# Minibinder mutants against a dual specificity protein phosphatase

The target is a dual specificity protein phosphatase from Gammaproteobacteria.

Target sequence: MDFVTDRLALGNAADAAGPPAAVTALLCVAAELDAPPAGLRFHKVPIIDFRPIPAPLLAEAVDWIEAQGPAERVLVYCNAGVGRSTSVVVAHLCVAQGMGFGQAVEFVARRRPHMSILPGLLTAIDRVRASRQR

Starting binder sequence: DEEDDEGLSPRGRRVRRAARRLGFTQDEQDAIALVAEMDEDVIDLPDFRRALSRIARKRGFSSARALYRFLLRQARRERRYYRRARRRRLAQ

Predicted structure:
């Protein structure tokens, strides 16, 4: 598990099953995973690995992270913690915090060097941005 | 099984495909593919750096080299996935 910002962490399924005390909320972004046994605040966006994230699902994930407020520390996780979770966090940095795509990718990669991102993410981010400006 | 990419080197095909799948524009893909046909040392030449630097600046990458290395890394990982996904489809 790696904190990307003071309030946002990336991890795998094992991290979600036993999160550190600093984590106050969990966002599952893996379709195949069930909710962990912890009683923390929880949301699931069922993203399929190695496939484009539909813009509505990406928006749901970004909106949920943003809705947790500045006091919450959210763990975004998928099975391995290097594809779907990293894609959602890159999108959040772009959409909610105004980073450029490359800026967000480099920011996450510096903290999680083995990260990758799902296909179509640049297009999905642009669609989410466009929908929010309406 | 895209035969249009057979005119590029294996590296050029992988990098162009990764850029296409991520959602880069056609003009960006063409510029990226041109640089990907070259050795890593060539990317430091002013003309090639300028072509990628415009894309890197537009997309928020710190440098042309950072953009290229990201695409190369992404392409390598996507190739491994694509082979596994094809095998799983045939097994179904």
């Amino acid at each position: 598990m790696d904190f990307v910002t003071d309030r946002l962490a990336l991890g795998n399924a094992a991290d979600a099953a036993g999160p550190p005390a600093a984590v106050t909320a969990l966002l599952c972004v893996a379709a195949e995973l069930d909710a962990p046994p912890a009683g923390l605040r929880f949301h699931k966006v069922p993203i399929i690995d190695f496939r484009p994230i539909p813009a509505p699902l990406l928006a749901e994930a970004v909106d949920w992270i943003e809705a947790q407020g500045p006091a919450e520390r959210v763990l975004v996780y998928c099975n391995a913690g290097v594809g779907r979770s990293t894609s959602v966090v890159v999108a959040h940095l772009c959409v909610a915090q105004g980073m450029g795509f490359g800026q967000a990718v480099e920011f996450v990669a510096r903290r999680r060097p083995h990260m990758s991102i799902l296909p179509g993410l640049l297009t999905a981010i642009d669609r989410v941005r466009a929908s929010r400006q309406r | 099984d895209e035969e249009d990419d057979e005119g590029l080197s294996p590296r050029g095909r992988r990098v162009r495909r990764a850029a296409r799948r991520l959602g880069f524009t056609q003009d960006e893909q063409d510029a990226i593919a041109l640089v990907a046909e070259m050795d890593e040392d060539v990317i430091d030449l002013p003309d090639f750096r300028r072509a990628l630097s415009r894309i890197a600046r537009k997309r928020g990458f710190s440098s042309a080299r950072a953009l290229y290395r990201f695409l190369l890394r992404q392409a390598r990982r996507e190739r491994r996935y694509y082979r596994r996904a094809r095998r799983r489809r045939l097994a179904q």

All structures and binding outcomes described here were computed, not measured.

1. Y81F, in binder helix 4, left predicted binding about the same. Both rings lay against the target's Phe50, so the tyrosine hydroxyl appeared dispensable. The starting design remained the parent.

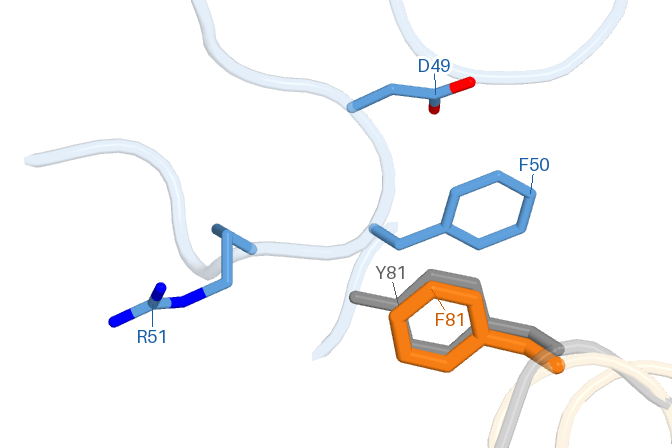
Y81F near target Asp49, Phe50 and Arg51, with the old side chain gray, the new one orange and target residues blue. Only one of the repeated predictions is pictured each time, with dashes for its possible hydrogen bonds; the description keeps to bonds found in a majority of the models.

2. F70M, also in helix 4, made little difference to the calculation and was dropped. Phe70 had rested on the target's hydrophobic Phe101, Val105 and Ile117. Methionine only grazed them, while binder Arg77 gained contact with target Val82.

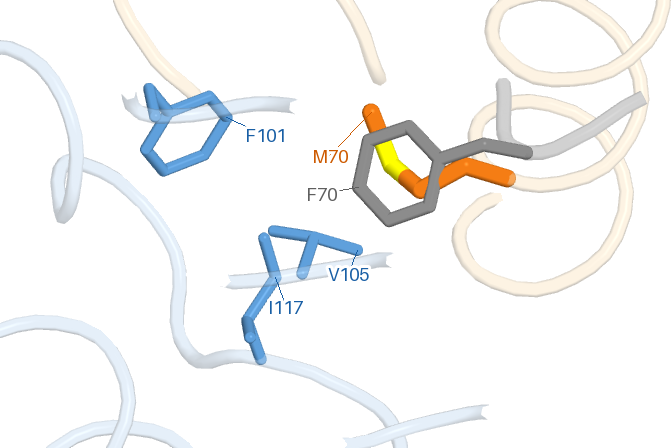
F70M with target Phe101, Val105 and Ile117.

3. L22R, in helix 1, was predicted to diminish binding and was set aside. Leu22 had touched target Ile117 and formed a main-chain hydrogen bond with target Leu122. The mutant could not be placed reliably, so no contacts could explain the loss.

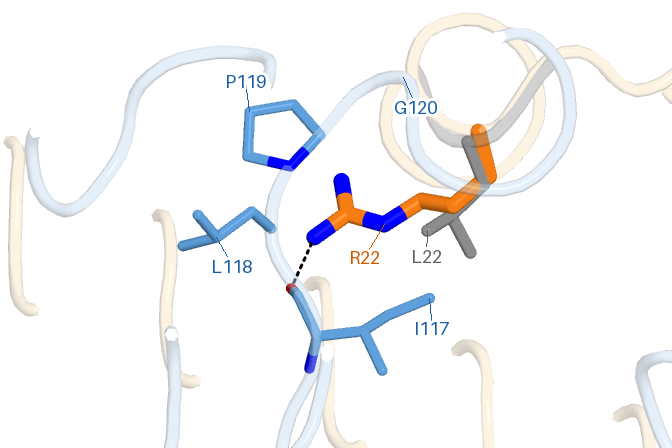
L22R with target Ile117, Leu118, Pro119 and Gly120.

4. With G23D, in the loop after helix 1, predicted binding was stronger. Glycine had only brushed the target, whereas aspartate lay against target Gly120 and Leu122 and hydrogen-bonded to the side chain and backbone of target Thr123. These bonds probably outweighed the contacts that binder Leu22 and Phe24 lost with target Leu122. This mutant became the parent.

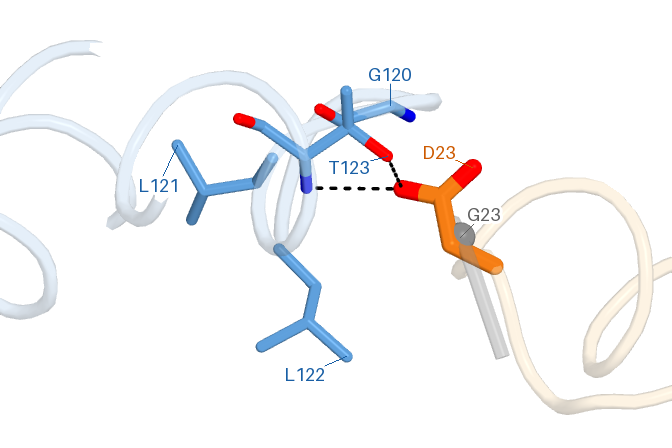
G23D with target Gly120, Leu121, Leu122 and Thr123.

5. L22Q strengthened the modelled interaction and was carried forward. Glutamine kept leucine's contact with target Ile117 and added a hydrogen bond to the backbone of target Leu118, although binder Asp23 lost its bond to the target's Thr123 backbone. A neutral amide seemed to suit this stretch of main chain better than either a hydrocarbon or arginine's longer, charged side chain.

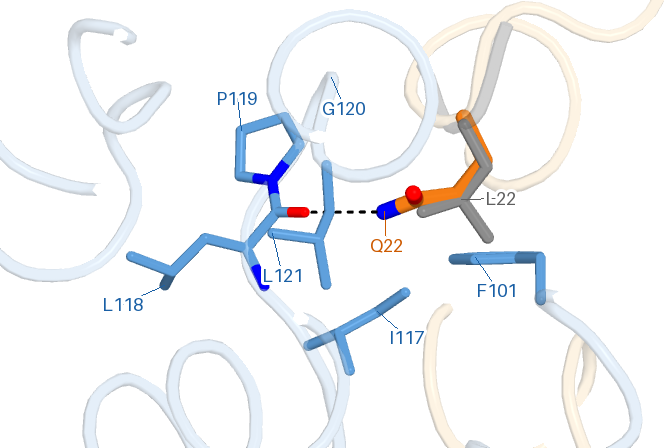
L22Q with target Phe101 and the segment from Ile117 to Leu121.

6. D23N left the modelled interaction essentially unchanged, and the parent kept Asp23. Asparagine preserved the hydrogen bond to target Thr123, suggesting that this loop position needed a polar group but not necessarily a charge.

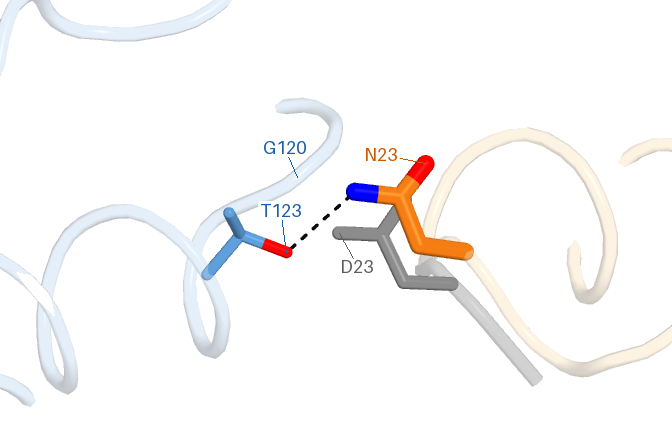
D23N with target Gly120 and Thr123.

7. E78F, in helix 4, was roughly neutral in the calculation and was not kept. Glu78 had made no consistent contact with the target. The new ring reached target Phe50 and Pro119, but the added nonpolar contact brought no evident benefit.

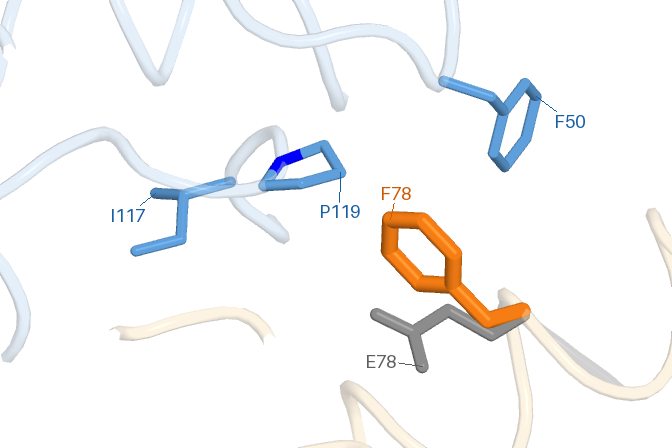
E78F with target Phe50, Ile117 and Pro119.

8. The D23L mutant was predicted to bind more weakly, so Asp23 stayed. Leucine leaned on target Gly120 but could not hydrogen-bond to target Thr123. Binder Gln22 gained the same contacts here as in the D23N mutant, which pointed to the missing bond as the likely cause.

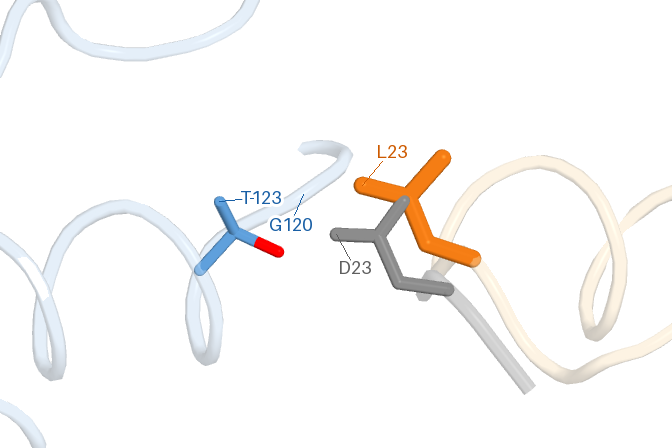
D23L with target Gly120 and Thr123.

9. E6A and R77Y together hardly altered predicted binding, and neither was adopted. Binder loop position 6 made no lasting target contact either way. In helix 4, Arg77 had formed a salt bridge with target Asp49, hydrogen-bonded to Ser116 and touched Phe50 and Val82. Tyrosine hydrogen-bonded to the target's Asp49 and lay against its Phe50, Gly83, Ser116 and Leu118, perhaps making up in packing for the lost charge.

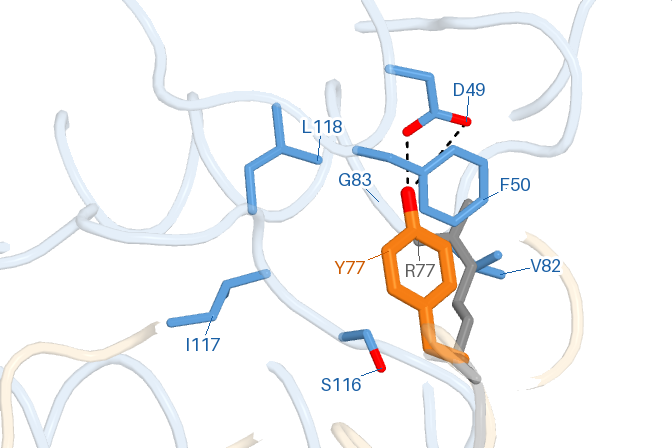
R77Y with target residues including Asp49, Phe50, Val82, Gly83, Ser116 and Leu118.

10. Q74S, in helix 4, was strongly disfavored by the calculation and was discarded. Gln74 had rested against target Ser116 and hydrogen-bonded to the backbone of target Ile117. Serine, presumably too short to span that gap, only skimmed Ser116. New contacts from binder Gln22, Arg59 and Phe70 did not compensate.

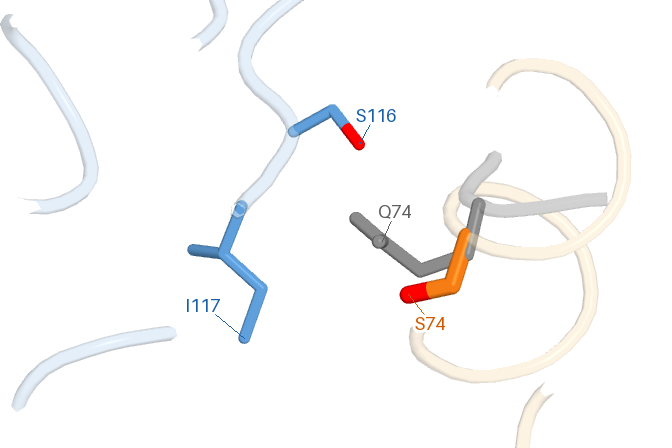
Q74S with target Ser116 and Ile117.

11. S62G and F70L in combination were predicted to boost binding, giving a new parent. In the loop before helix 4, Gly62 kept the backbone hydrogen bond to target Glu106 but lost serine's side-chain bond. Leu70 touched target Val105 and Ile117, as phenylalanine had. Binder Gln22 gained contact with target Pro119 and bonds to the target's Gly120 and Leu121 backbone, while binder Gln74 lost its hold on target Ser116 and Ile117. This mutant alone could not apportion the credit between the mutations.

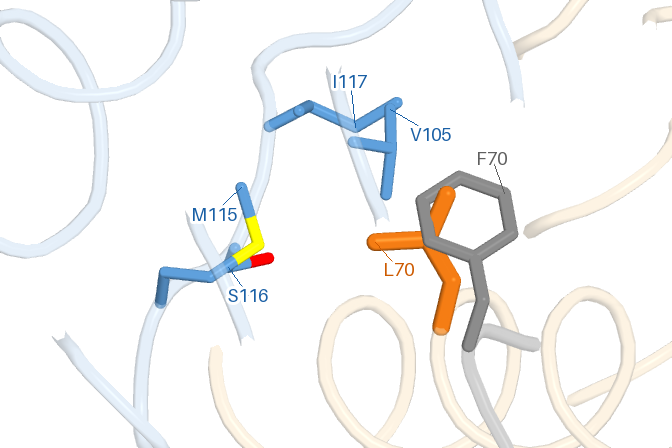
F70L with target Val105, Met115, Ser116 and Ile117.

12. On reversing one of them with L70F, the modelled interaction got weaker, so Leu70 was retained and evidently mattered alongside Gly62. Both side chains touched target Val105 and Ile117. With phenylalanine, binder Gln74 regained its contacts, but Gln22 lost its bond to target Gly120. Leucine may have let helix 1 settle better against the target. Gln74's bond was also clearly no guarantee of tighter predicted binding.

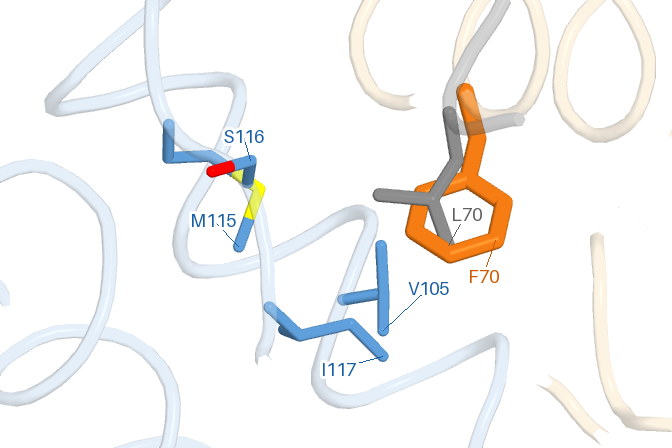
L70F with target Val105, Met115, Ser116 and Ile117.

13. R73S, in helix 4, had no clear effect on predicted binding, and Arg73 stayed. Serine gave up arginine's contact with target His114 but still hydrogen-bonded to the backbone of target Met115, which may have been all this position required.

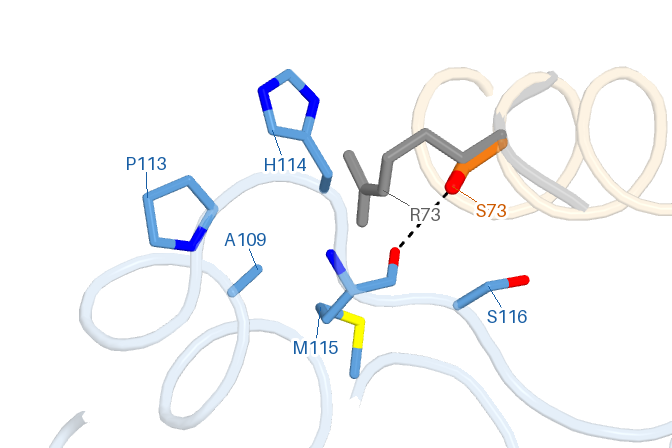
R73S with target Ala109, Pro113, His114, Met115 and Ser116.

14. E78F, now made in the Gly62/Leu70 parent, left predicted binding much weaker and was rejected. Glu78 had lightly touched target Phe50 and Pro119, and phenylalanine pressed against both, just as in mutant 7. The contacts did not explain why a mutation tolerated in one parent was so costly in another.

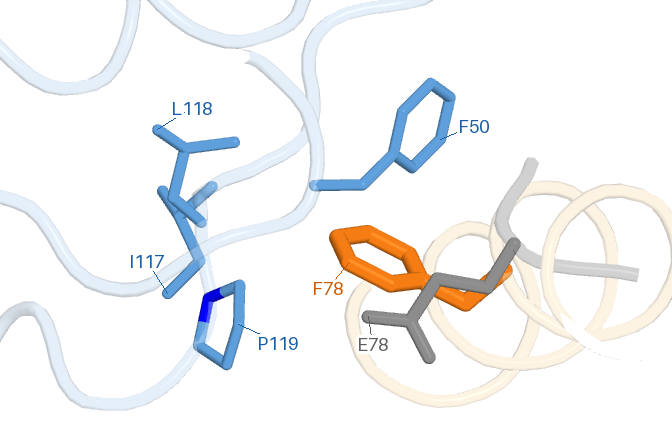
E78F with target Phe50, Ile117, Leu118 and Pro119.

15. E78K was predicted to diminish binding sharply, and the parent kept Glu78. Lysine only grazed target Phe50 and no longer reached Pro119, while binder Gln22 lost its bond to target Gly120. Together with the previous mutant, this suggested that glutamate mattered in this parent in some way that its slight contacts did not reveal.

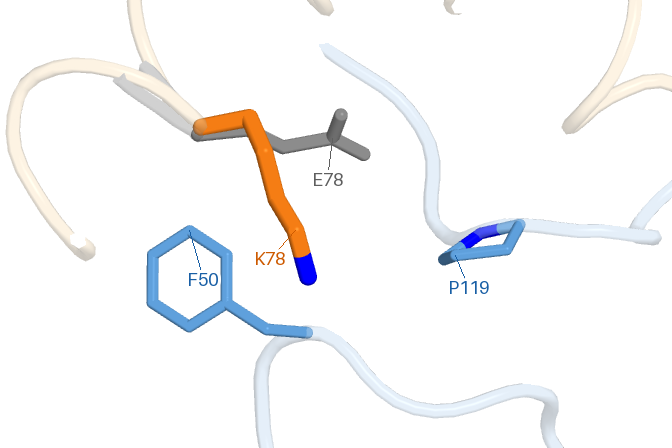
E78K with target Phe50 and Pro119.

16. The R59W and E78F double mutant was predicted to bind far more weakly and was dropped. Trp59, in helix 3, kept arginine's main-chain bond with target Gly102 and added contact with target Phe101 and Leu122. Phe78 again met target Phe50 and Pro119. Meanwhile, binder Arg21 lost its bond to target Gly120, and Gln22 came away from target Ile117 and Leu118. Since E78F alone was already very costly, the tryptophan could not be blamed, though it offered no rescue.

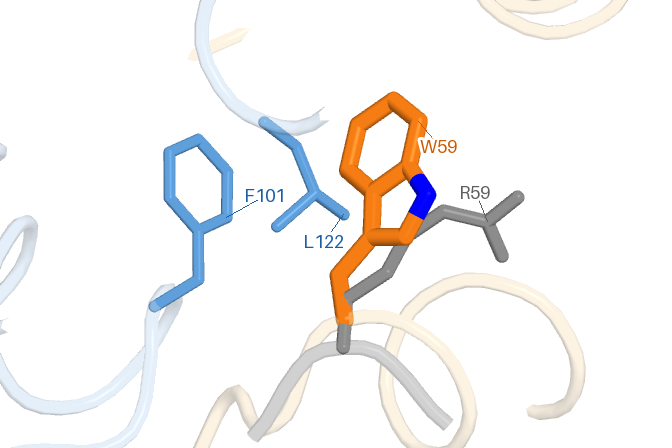
R59W with target Phe101 and Leu122.

17. With R59W and Y81Q, the modelled interaction became much weaker, and the parent stood. Trp59 kept the bond to target Gly102 and touched target Leu122. Gln81 still met target Phe50, but without an aromatic ring, and binder Arg77 lost contact with target Val82. Neither mutation was tested alone, so either or both could have been responsible.

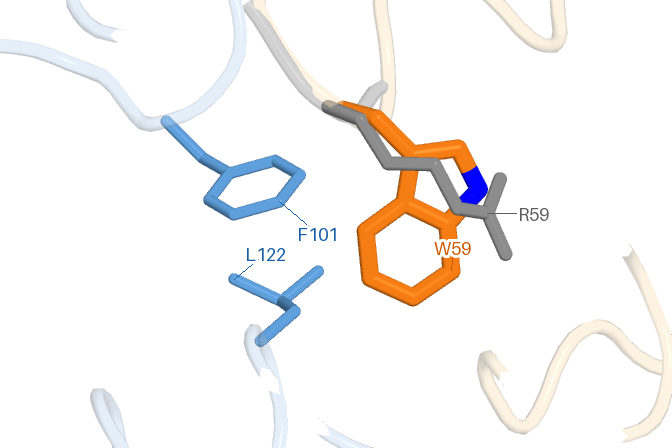
R59W with target Phe101 and Leu122.

The best design was mutant 11, carrying L22Q, G23D, S62G and F70L. Its predicted binding was far stronger than that of the starting design, and its interface was modelled with confidence.

Final binder sequence: DEEDDEGLSPRGRRVRRAARRQDFTQDEQDAIALVAEMDEDVIDLPDFRRALSRIARKRGFGSARALYRLLLRQARRERRYYRRARRRRLAQ

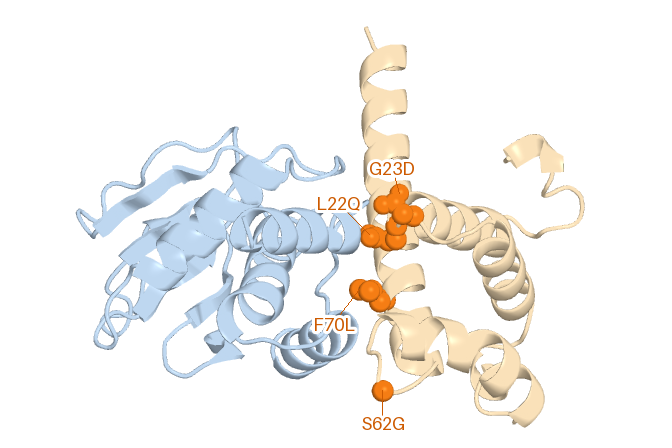
The whole final complex, with the target pale blue, the binder pale orange and the side chains that differ from the start as orange spheres.

The predictions favored a binder that met the target's Ile117 to Thr123 segment with polar groups. Binder position 22 did best as glutamine, bonding to the target's Leu118, Gly120 and Leu121 backbone, and position 23 as aspartate or asparagine, bonding to target Thr123. Beside them, binder Arg21 bonded to the main chain of target Phe50 and Gly120.

Along the target helix from Phe101 to Glu106, binder residues 59, 60 and 62 supplied main-chain hydrogen bonds, and Phe61 supplied nonpolar packing. Against target Val105 and Ile117, the calculation preferred leucine to phenylalanine at binder position 70, at least with Gly62 present. Further along helix 4, it tolerated arginine or serine at 73, arginine or tyrosine at 77 near target Asp49, and either tyrosine or phenylalanine at 81 against target Phe50.

The predictions argued against arginine at binder position 22, leucine at 23, shortening Gln74 to serine and, in the final design, replacing Glu78 with phenylalanine or lysine. Both combinations containing Trp59 were also disfavored. Overall, the calculation rewarded well-placed hydrogen bonds near the target's Leu118 to Thr123 stretch more than added aromatic bulk.